Designing a nanobody against L-2-amino-thiazoline-4-carboxylic acid hydrolase

The surface our nanobody covers on L-2-amino-thiazoline-4-carboxylic acid hydrolase, from Eubacteriales, is mostly helical, with some loop and strand, and mixes aromatic and aliphatic side chains with charged ones. Nothing here is measured: both the structures and the effects on binding are computed predictions.

The target sequence is: MEKKIKSYKKIYRKALEKAGLGDIDAKVEAFAARLSEMYASDNFKKHNVYPSTSTPHVYAVIAMCLELKEFGFSGSEIMDIVNSGFEAGRAFFNVIIAIINTLPNSFDIARKWNIGDHEKRVTDGSITYAYFNVTRDKVEYSISKCMYVEMFETYGIRPLCKIFCNTDTRAYSGLTRHVKFIRHSDLSDGPACYDEVIRKC

The starting nanobody sequence is: QVQLVESGGGLVQAGGSLRLSCAASGSTDILDFMGWYRQAPGKQRDFLAVIFSGGTTIYADSVKGRFTISRDNAKNTAYLQMNSLKVEDTAVYYCAADLGMSADMTYWGQGTQVTVSS

Computed backbone of the complex, before any changes:
């Protein structure tokens, strides 16, 4: 756990620097103390049971959100600040997405991702699907429960779980040549997620 | 924290072969993709190959036909088989891994030296 906290301290420090906040050393140590306490909590022990879910990572994001909320930032400001801390770590992923976008089979790659993710999440119970339908040209699903959302709700900040919804939107924003992604609703502020992943020809 | 450890580098004659390994350690599942980059002295880090957990592979044009990436998901290990090595393949080879669509951070190994002699 100490090594994980060390890594997230670096990310949070970057976020605070980009936001132009003062007293960064003290703020980073306060974050580290909160995250250490959260990792020792009964909530964490309950939630850290899903092999397909990175519970320590979700908890680090929750801790960042709780610290930033204490500074009086709005939900949208918190999401921007947290995202800015993770931006530098996306270089490899961004290169891969750009390469996939040039491929004529990029939809088939996205389709396989969704099928594999569905299998993992159903197997460990981290996501409950109302339906999951796959055809040659479309993946369509609705999610009624997600453990990421439940973790955020445990700490009273469910709407900020949109930080994780936005990772999907960001990825698909780079795959537009052969893939159309439509998110009709999400679990951050409603009862269900509803997504479509559609082949473009 | 995910830790990546490369092995299998060394000195080889031109035309020879090497097999690099990248073992991921820690309790975190490396779910989506693992890949290889290289950096020659005085040059930028170049993408070589990536393999997804489902087995899909993508190669840089400069190594297609000579390099093969594979993975063993049970061992959280990726392999790079390098054949028909040339002097210009001399570089430090880096393993990279990412947790997938959550793409918050790329993890890098420390690198392994490959030297191809004429």

Residues are numbered sequentially along each chain, without an antibody numbering scheme. Every mutation is in the binder, whose variable loops are CDR1, CDR2 and CDR3, and each is made on the best design so far and judged against it.

1. What happens to binding in the T106D design? Result: It is predicted to go up, and the mutation is carried forward. In CDR3, threonine hydrogen-bonds to the backbone of target G89 and rests against target F92. Aspartate keeps the backbone-to-backbone bond and the F92 contact, adding a salt bridge to target R90 and hydrogen bonds to the target backbone at A91, F92 and F93. These residues begin a helix, where exposed amide groups probably welcome a negative charge.

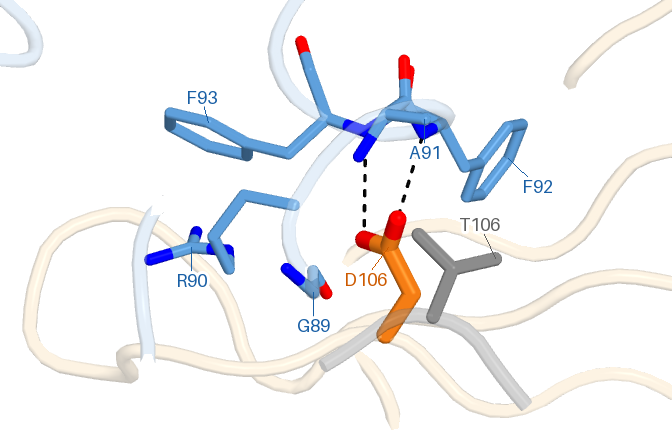
T106D beside target G89, R90, A91, F92 and F93, with the old side chain gray, the new one orange and target residues blue. The close-ups each come from a single predicted structure, whose polar contacts are dashed; the text counts only contacts that most of the models share.

2. Which label suits G35F: beneficial, detrimental or neutral? Result: Strongly detrimental, in the prediction, so glycine stays. This CDR1 glycine only grazes target F92, and with phenylalanine the binder cannot be placed reliably on the target. There may simply be no room for a large ring here.

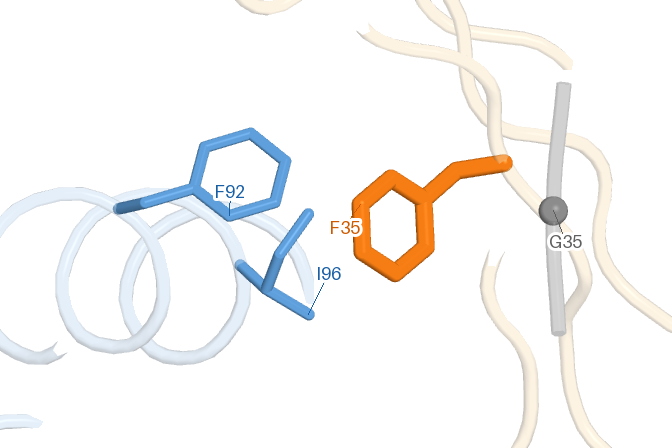
G35F with target F92 and I96.

3. How does A96S fare compared with the best design so far? Result: It is expected to fare about equally, and is not kept. Alanine and serine both sit against target F92 from the base of CDR3, while binder M101 gains contact with target D168. Either small side chain seems to fit.

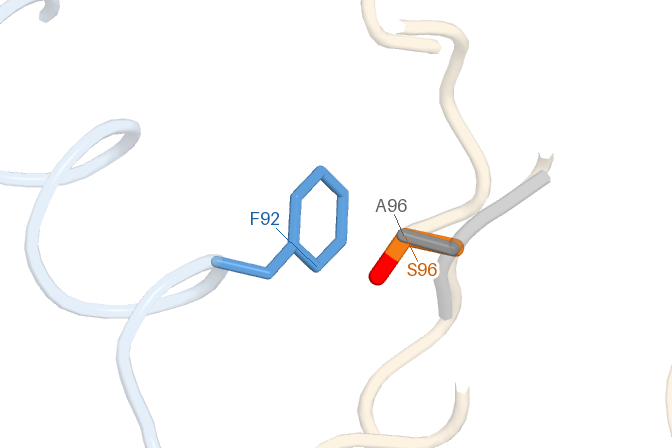
A96S next to target F92.

4. Is binding increased, decreased or unchanged by D98T? Result: Essentially unchanged, as modelled, so aspartate remains. In CDR3, it forms a salt bridge with target R90 and touches target F92 and F93; threonine retains only the F92 contact. A new backbone hydrogen bond between binder D104 and target R90 may compensate, or the salt bridge may contribute little.

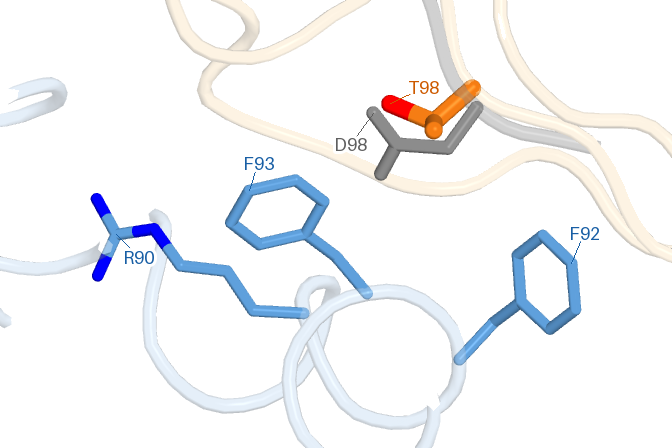
D98T with target R90, F92 and F93.

5. How does G54R stack up against the best design so far? Result: Roughly level in predicted binding, and we keep glycine. This CDR2 position trades a backbone hydrogen bond with target K112 for a salt bridge with target E119. Pairing charges means giving up some of their contact with water, which may be why the trade brings no clear gain.

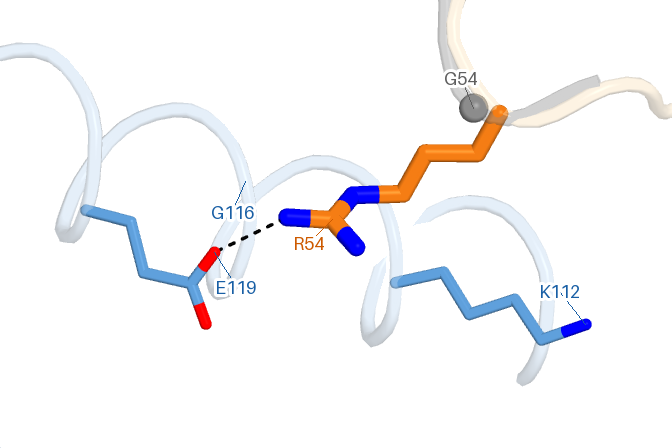
G54R near target K112, G116 and E119.

6. Which direction does affinity move with D106K? Result: Sharply downward, by prediction, so aspartate stays. No trustworthy arrangement of the complex emerges with lysine. Since the aspartate pairs with target R90 and bonds to the start of the adjoining helix, a longer, positive side chain is plausibly unwelcome to both.

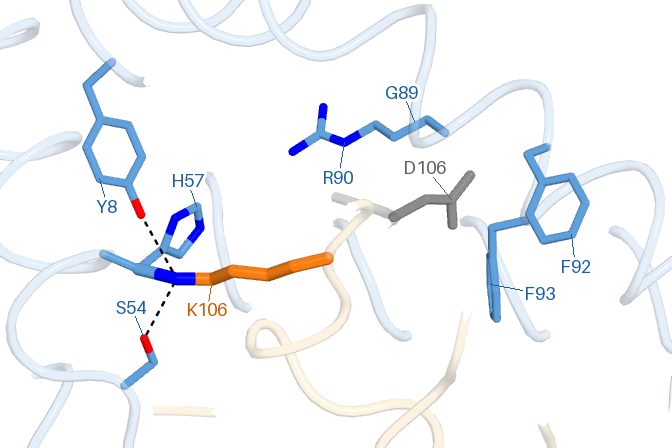
D106K with target residues including G89, R90, F92 and F93.

7. What happens to binding with M34V? Result: It is predicted to stay put, and methionine is retained. Both side chains at this CDR1 position make only glancing contact with target F92. This residue usually points into a nanobody's core, consistent with a small role at the interface.

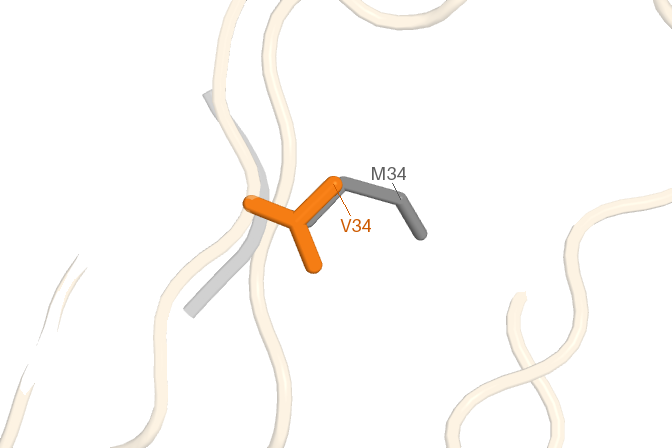
M34V, with no target residue close enough to be drawn.

8. Would you call G100R beneficial, detrimental or neutral? Result: Neutral, as computed, so it is set aside. The CDR3 glycine has a backbone hydrogen bond with target R90, whereas arginine finds no lasting partner. Binder A103 gains contact with target F164 as binder D104 loses target F86, suggesting that the loop adjusts at little net cost.

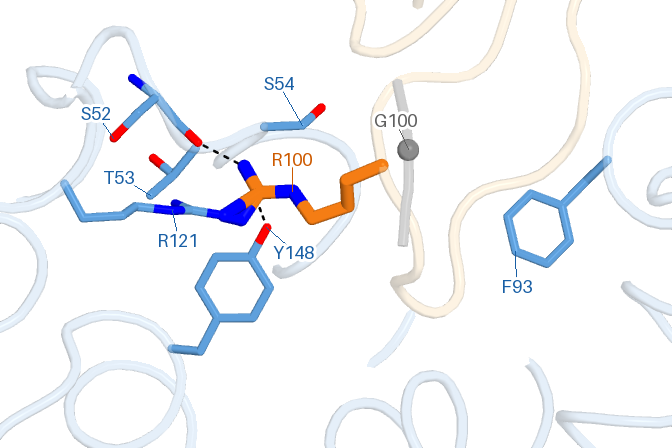
G100R with target residues including S54, F93, R121 and Y148.

9. How does D106G fare against the best design so far? Result: It fares worse in the prediction and is dropped. Glycine preserves the backbone bond to target G89 but gives up the salt bridge with target R90 and the hydrogen bonds to target A91, F92 and F93. Contacts also shift elsewhere, but the likeliest lesson is that the aspartate side chain supplies something the backbone alone cannot.

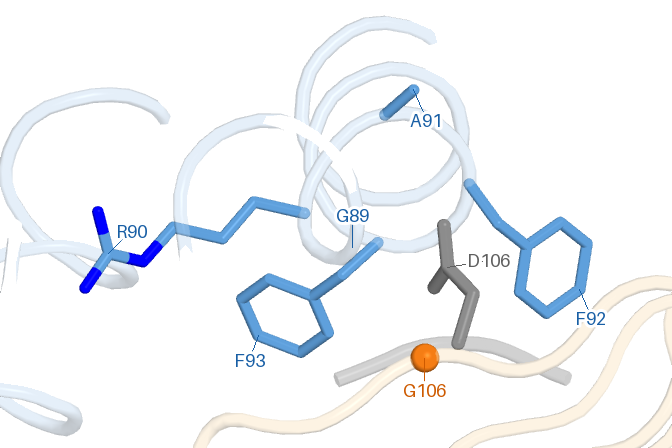
D106G beside the target stretch from G89 to F93.

10. Does D104Q leave binding increased, decreased or unchanged? Result: Increased, as modelled, and the mutation is carried forward. The CDR3 aspartate lies against target F86. Glutamine holds that contact, reaches target F164 and hydrogen-bonds to target H57, while binder F47 picks up target V95. A longer, uncharged amide probably suits these aromatic surroundings better than a carboxylate, which is costly to bury.

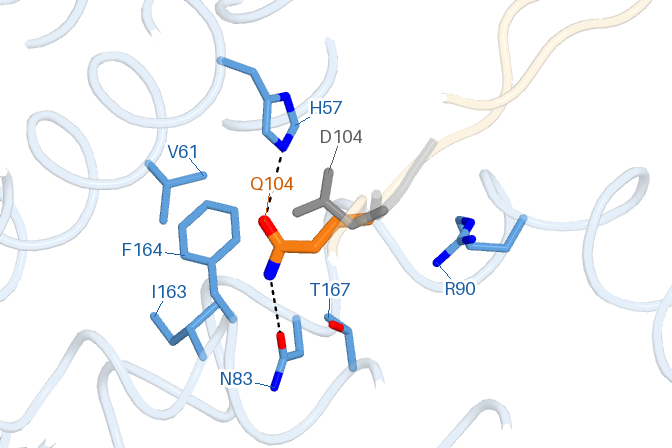
D104Q among target residues including H57, V61, N83 and F164.

11. Where does S27Q stand relative to the best design so far? Result: Behind it on predicted binding, so serine stays. Neither residue at this CDR1 position touches the target consistently. Elsewhere, binder M101 gains contact with target F93, and binder D32 no longer sits near the like charge of target D117. These changes do not explain the decline.

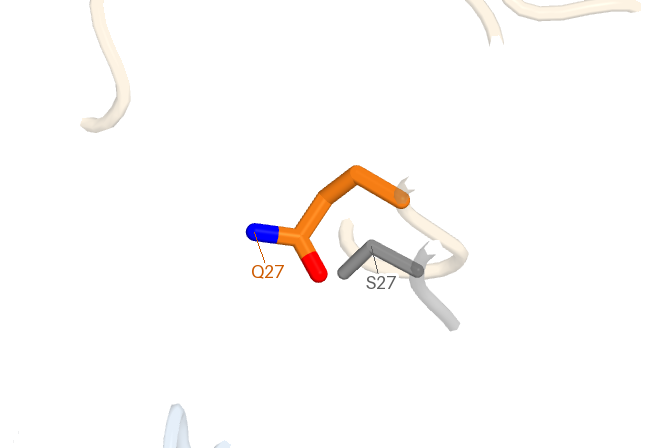
S27Q, with no target residue near enough to show.

12. Which way does affinity move with F52Q? Result: Downward, by prediction, and phenylalanine is retained. Its ring in CDR2 leans on target I109, while glutamine meets target W113 instead. Target I96 also loses binder F47 and gains binder F33. A polar amide is probably a poorer match for this hydrophobic patch.

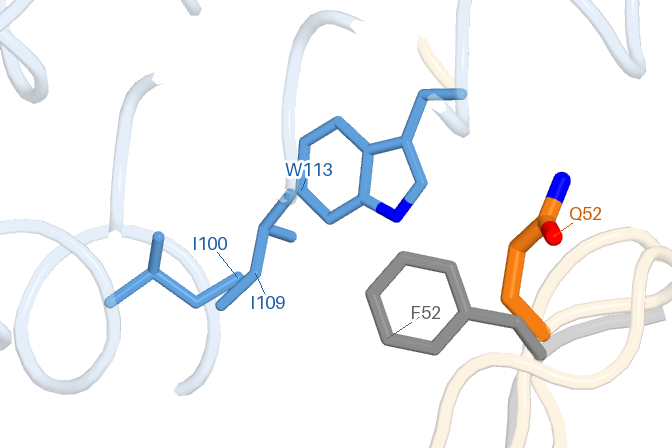
F52Q with target I100, I109 and W113.

13. What becomes of binding in the G100P design? Result: It is expected to fall steeply, so glycine stays. Proline makes no stable target contact, and target R90 loses its backbone hydrogen bonds with binder G100 and A103 as well as its salt bridge with binder D98. Arginine gives up the bond at position 100 without penalty, so the likelier trouble is that proline's rigid ring distorts CDR3 more widely.

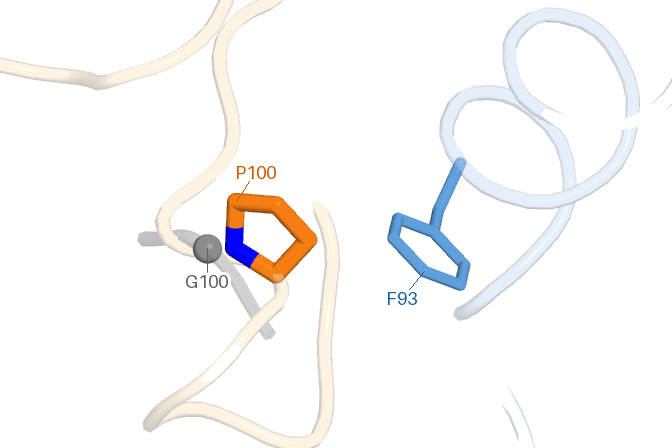
G100P near target F93.

14. Which label fits M101R: beneficial, detrimental or neutral? Result: Beneficial, in the prediction, and it is carried forward. The CDR3 methionine nestles against target W113, A171 and Y172, with a backbone hydrogen bond to target T167. Arginine instead forms salt bridges with target D117 and D168, a hydrogen bond to target Y141 and a backbone bond with target R121. Pairing with those acids apparently outweighs the nearby positive charge of target R183.

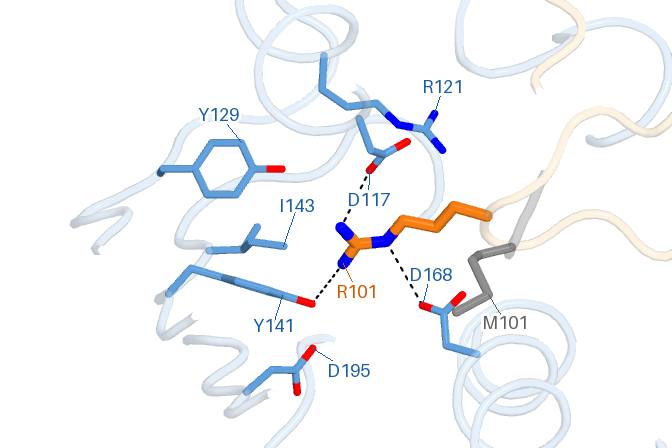
M101R among target residues including D117, R121, Y141 and D168.

15. How does S102Y fare against the best design so far? Result: It is predicted to fare better, and we keep it. The CDR3 serine touches target Y148 and F164 and has backbone hydrogen bonds with target T167 and D168. Tyrosine loses those bonds but keeps the aromatic neighbours. Its broad ring may fit against them more fully, though it gains no new partner.

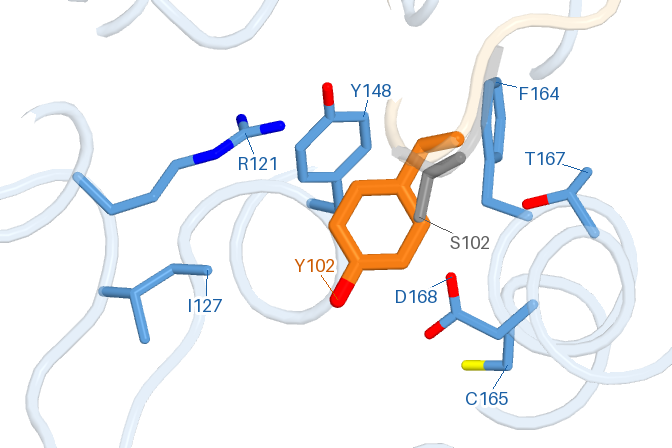
S102Y with target residues including Y148, F164, T167 and D168.

16. With D106E, is binding increased, decreased or unchanged? Result: Greatly decreased, as computed, so aspartate remains. Like aspartate in this background, glutamate bonds to the backbone of target G89, A91 and F92 and touches target R90. Those local contacts do not account for the drop. The extra methylene may displace the binder, since in CDR1, D29 loses target S54 and I30 loses target K120.

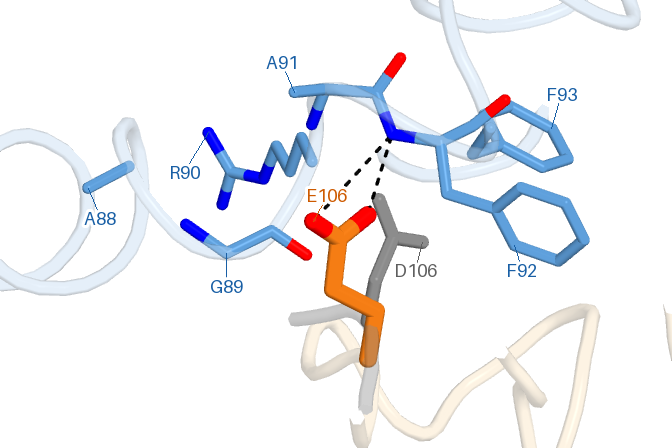
D106E beside the target stretch from A88 to F93.

17. How does A103D stack up against the best design so far? Result: Far behind it in modelled binding, and it is discarded. The CDR3 alanine has a backbone hydrogen bond with target R90, which aspartate hardly contacts despite its opposite charge. Binder D29, I30 and Y37 also lose packing against target S54, K120 and V95, respectively. A larger, charged residue here may disturb how the binder sits.

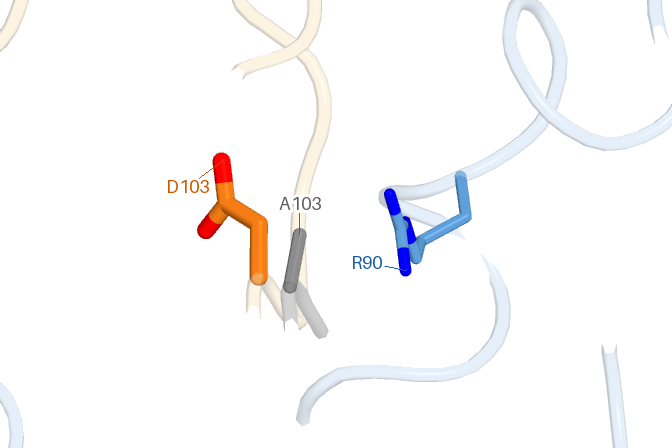
A103D near target R90.

18. In which direction does G26F move affinity? Result: Steeply downward, by prediction, so glycine is kept. Either residue at this CDR1 position only brushes target K4, which leaves the loss unexplained locally. Among shifts elsewhere, binder R101 loses packing against target D117. Glycine may permit a loop shape that phenylalanine cannot easily adopt.

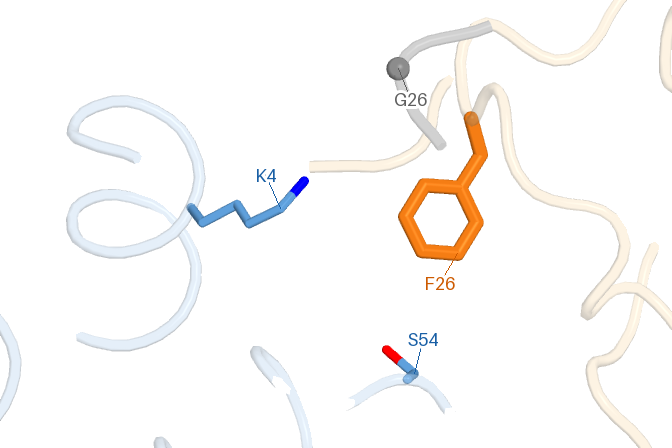
G26F with target K4 and S54.

The best design overall is M101R+S102Y+D104Q+T106D. It is predicted to bind far better than the starting nanobody, and its interface is modelled with confidence.

Its sequence is: QVQLVESGGGLVQAGGSLRLSCAASGSTDILDFMGWYRQAPGKQRDFLAVIFSGGTTIYADSVKGRFTISRDNAKNTAYLQMNSLKVEDTAVYYCAADLGRYAQMDYWGQGTQVTVSS

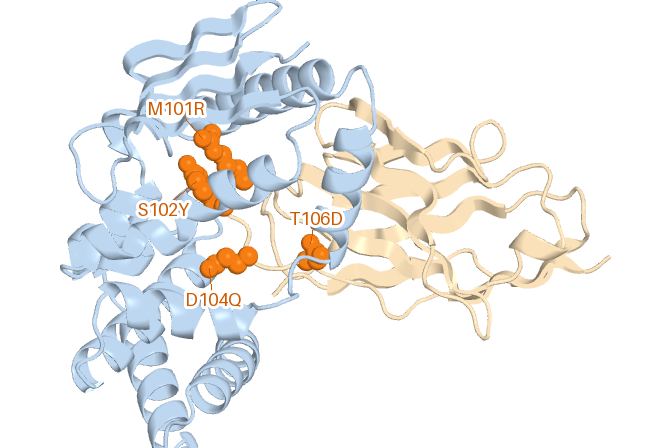
The whole final complex, with the target pale blue, the binder pale orange and the side chains that differ from the start as orange spheres.

So what does this target want from a binder? The predictions favor a hydrophobic face, made of binder F33, Y37, F47, V50, F52 and I58, over target F92, F93, V95, I96, I99, I100, I109 and W113. In CDR3 they favor arginine at 101 for target D117 and D168, an aromatic ring at 102 for target Y148 and F164, and a neutral amide at 104 for target H57, F86 and F164. At binder position 106 they favor aspartate against the start of the target helix, where length seems to matter as well as charge.

The same predictions argue against phenylalanine in place of binder G26 or G35, glutamine at 27 or 52, proline at 100, aspartate at 103, and lysine, glycine or glutamate at 106. They also give no reason to chase a salt bridge for its own sake: a charged side chain appears to help only where its position and reach suit the target.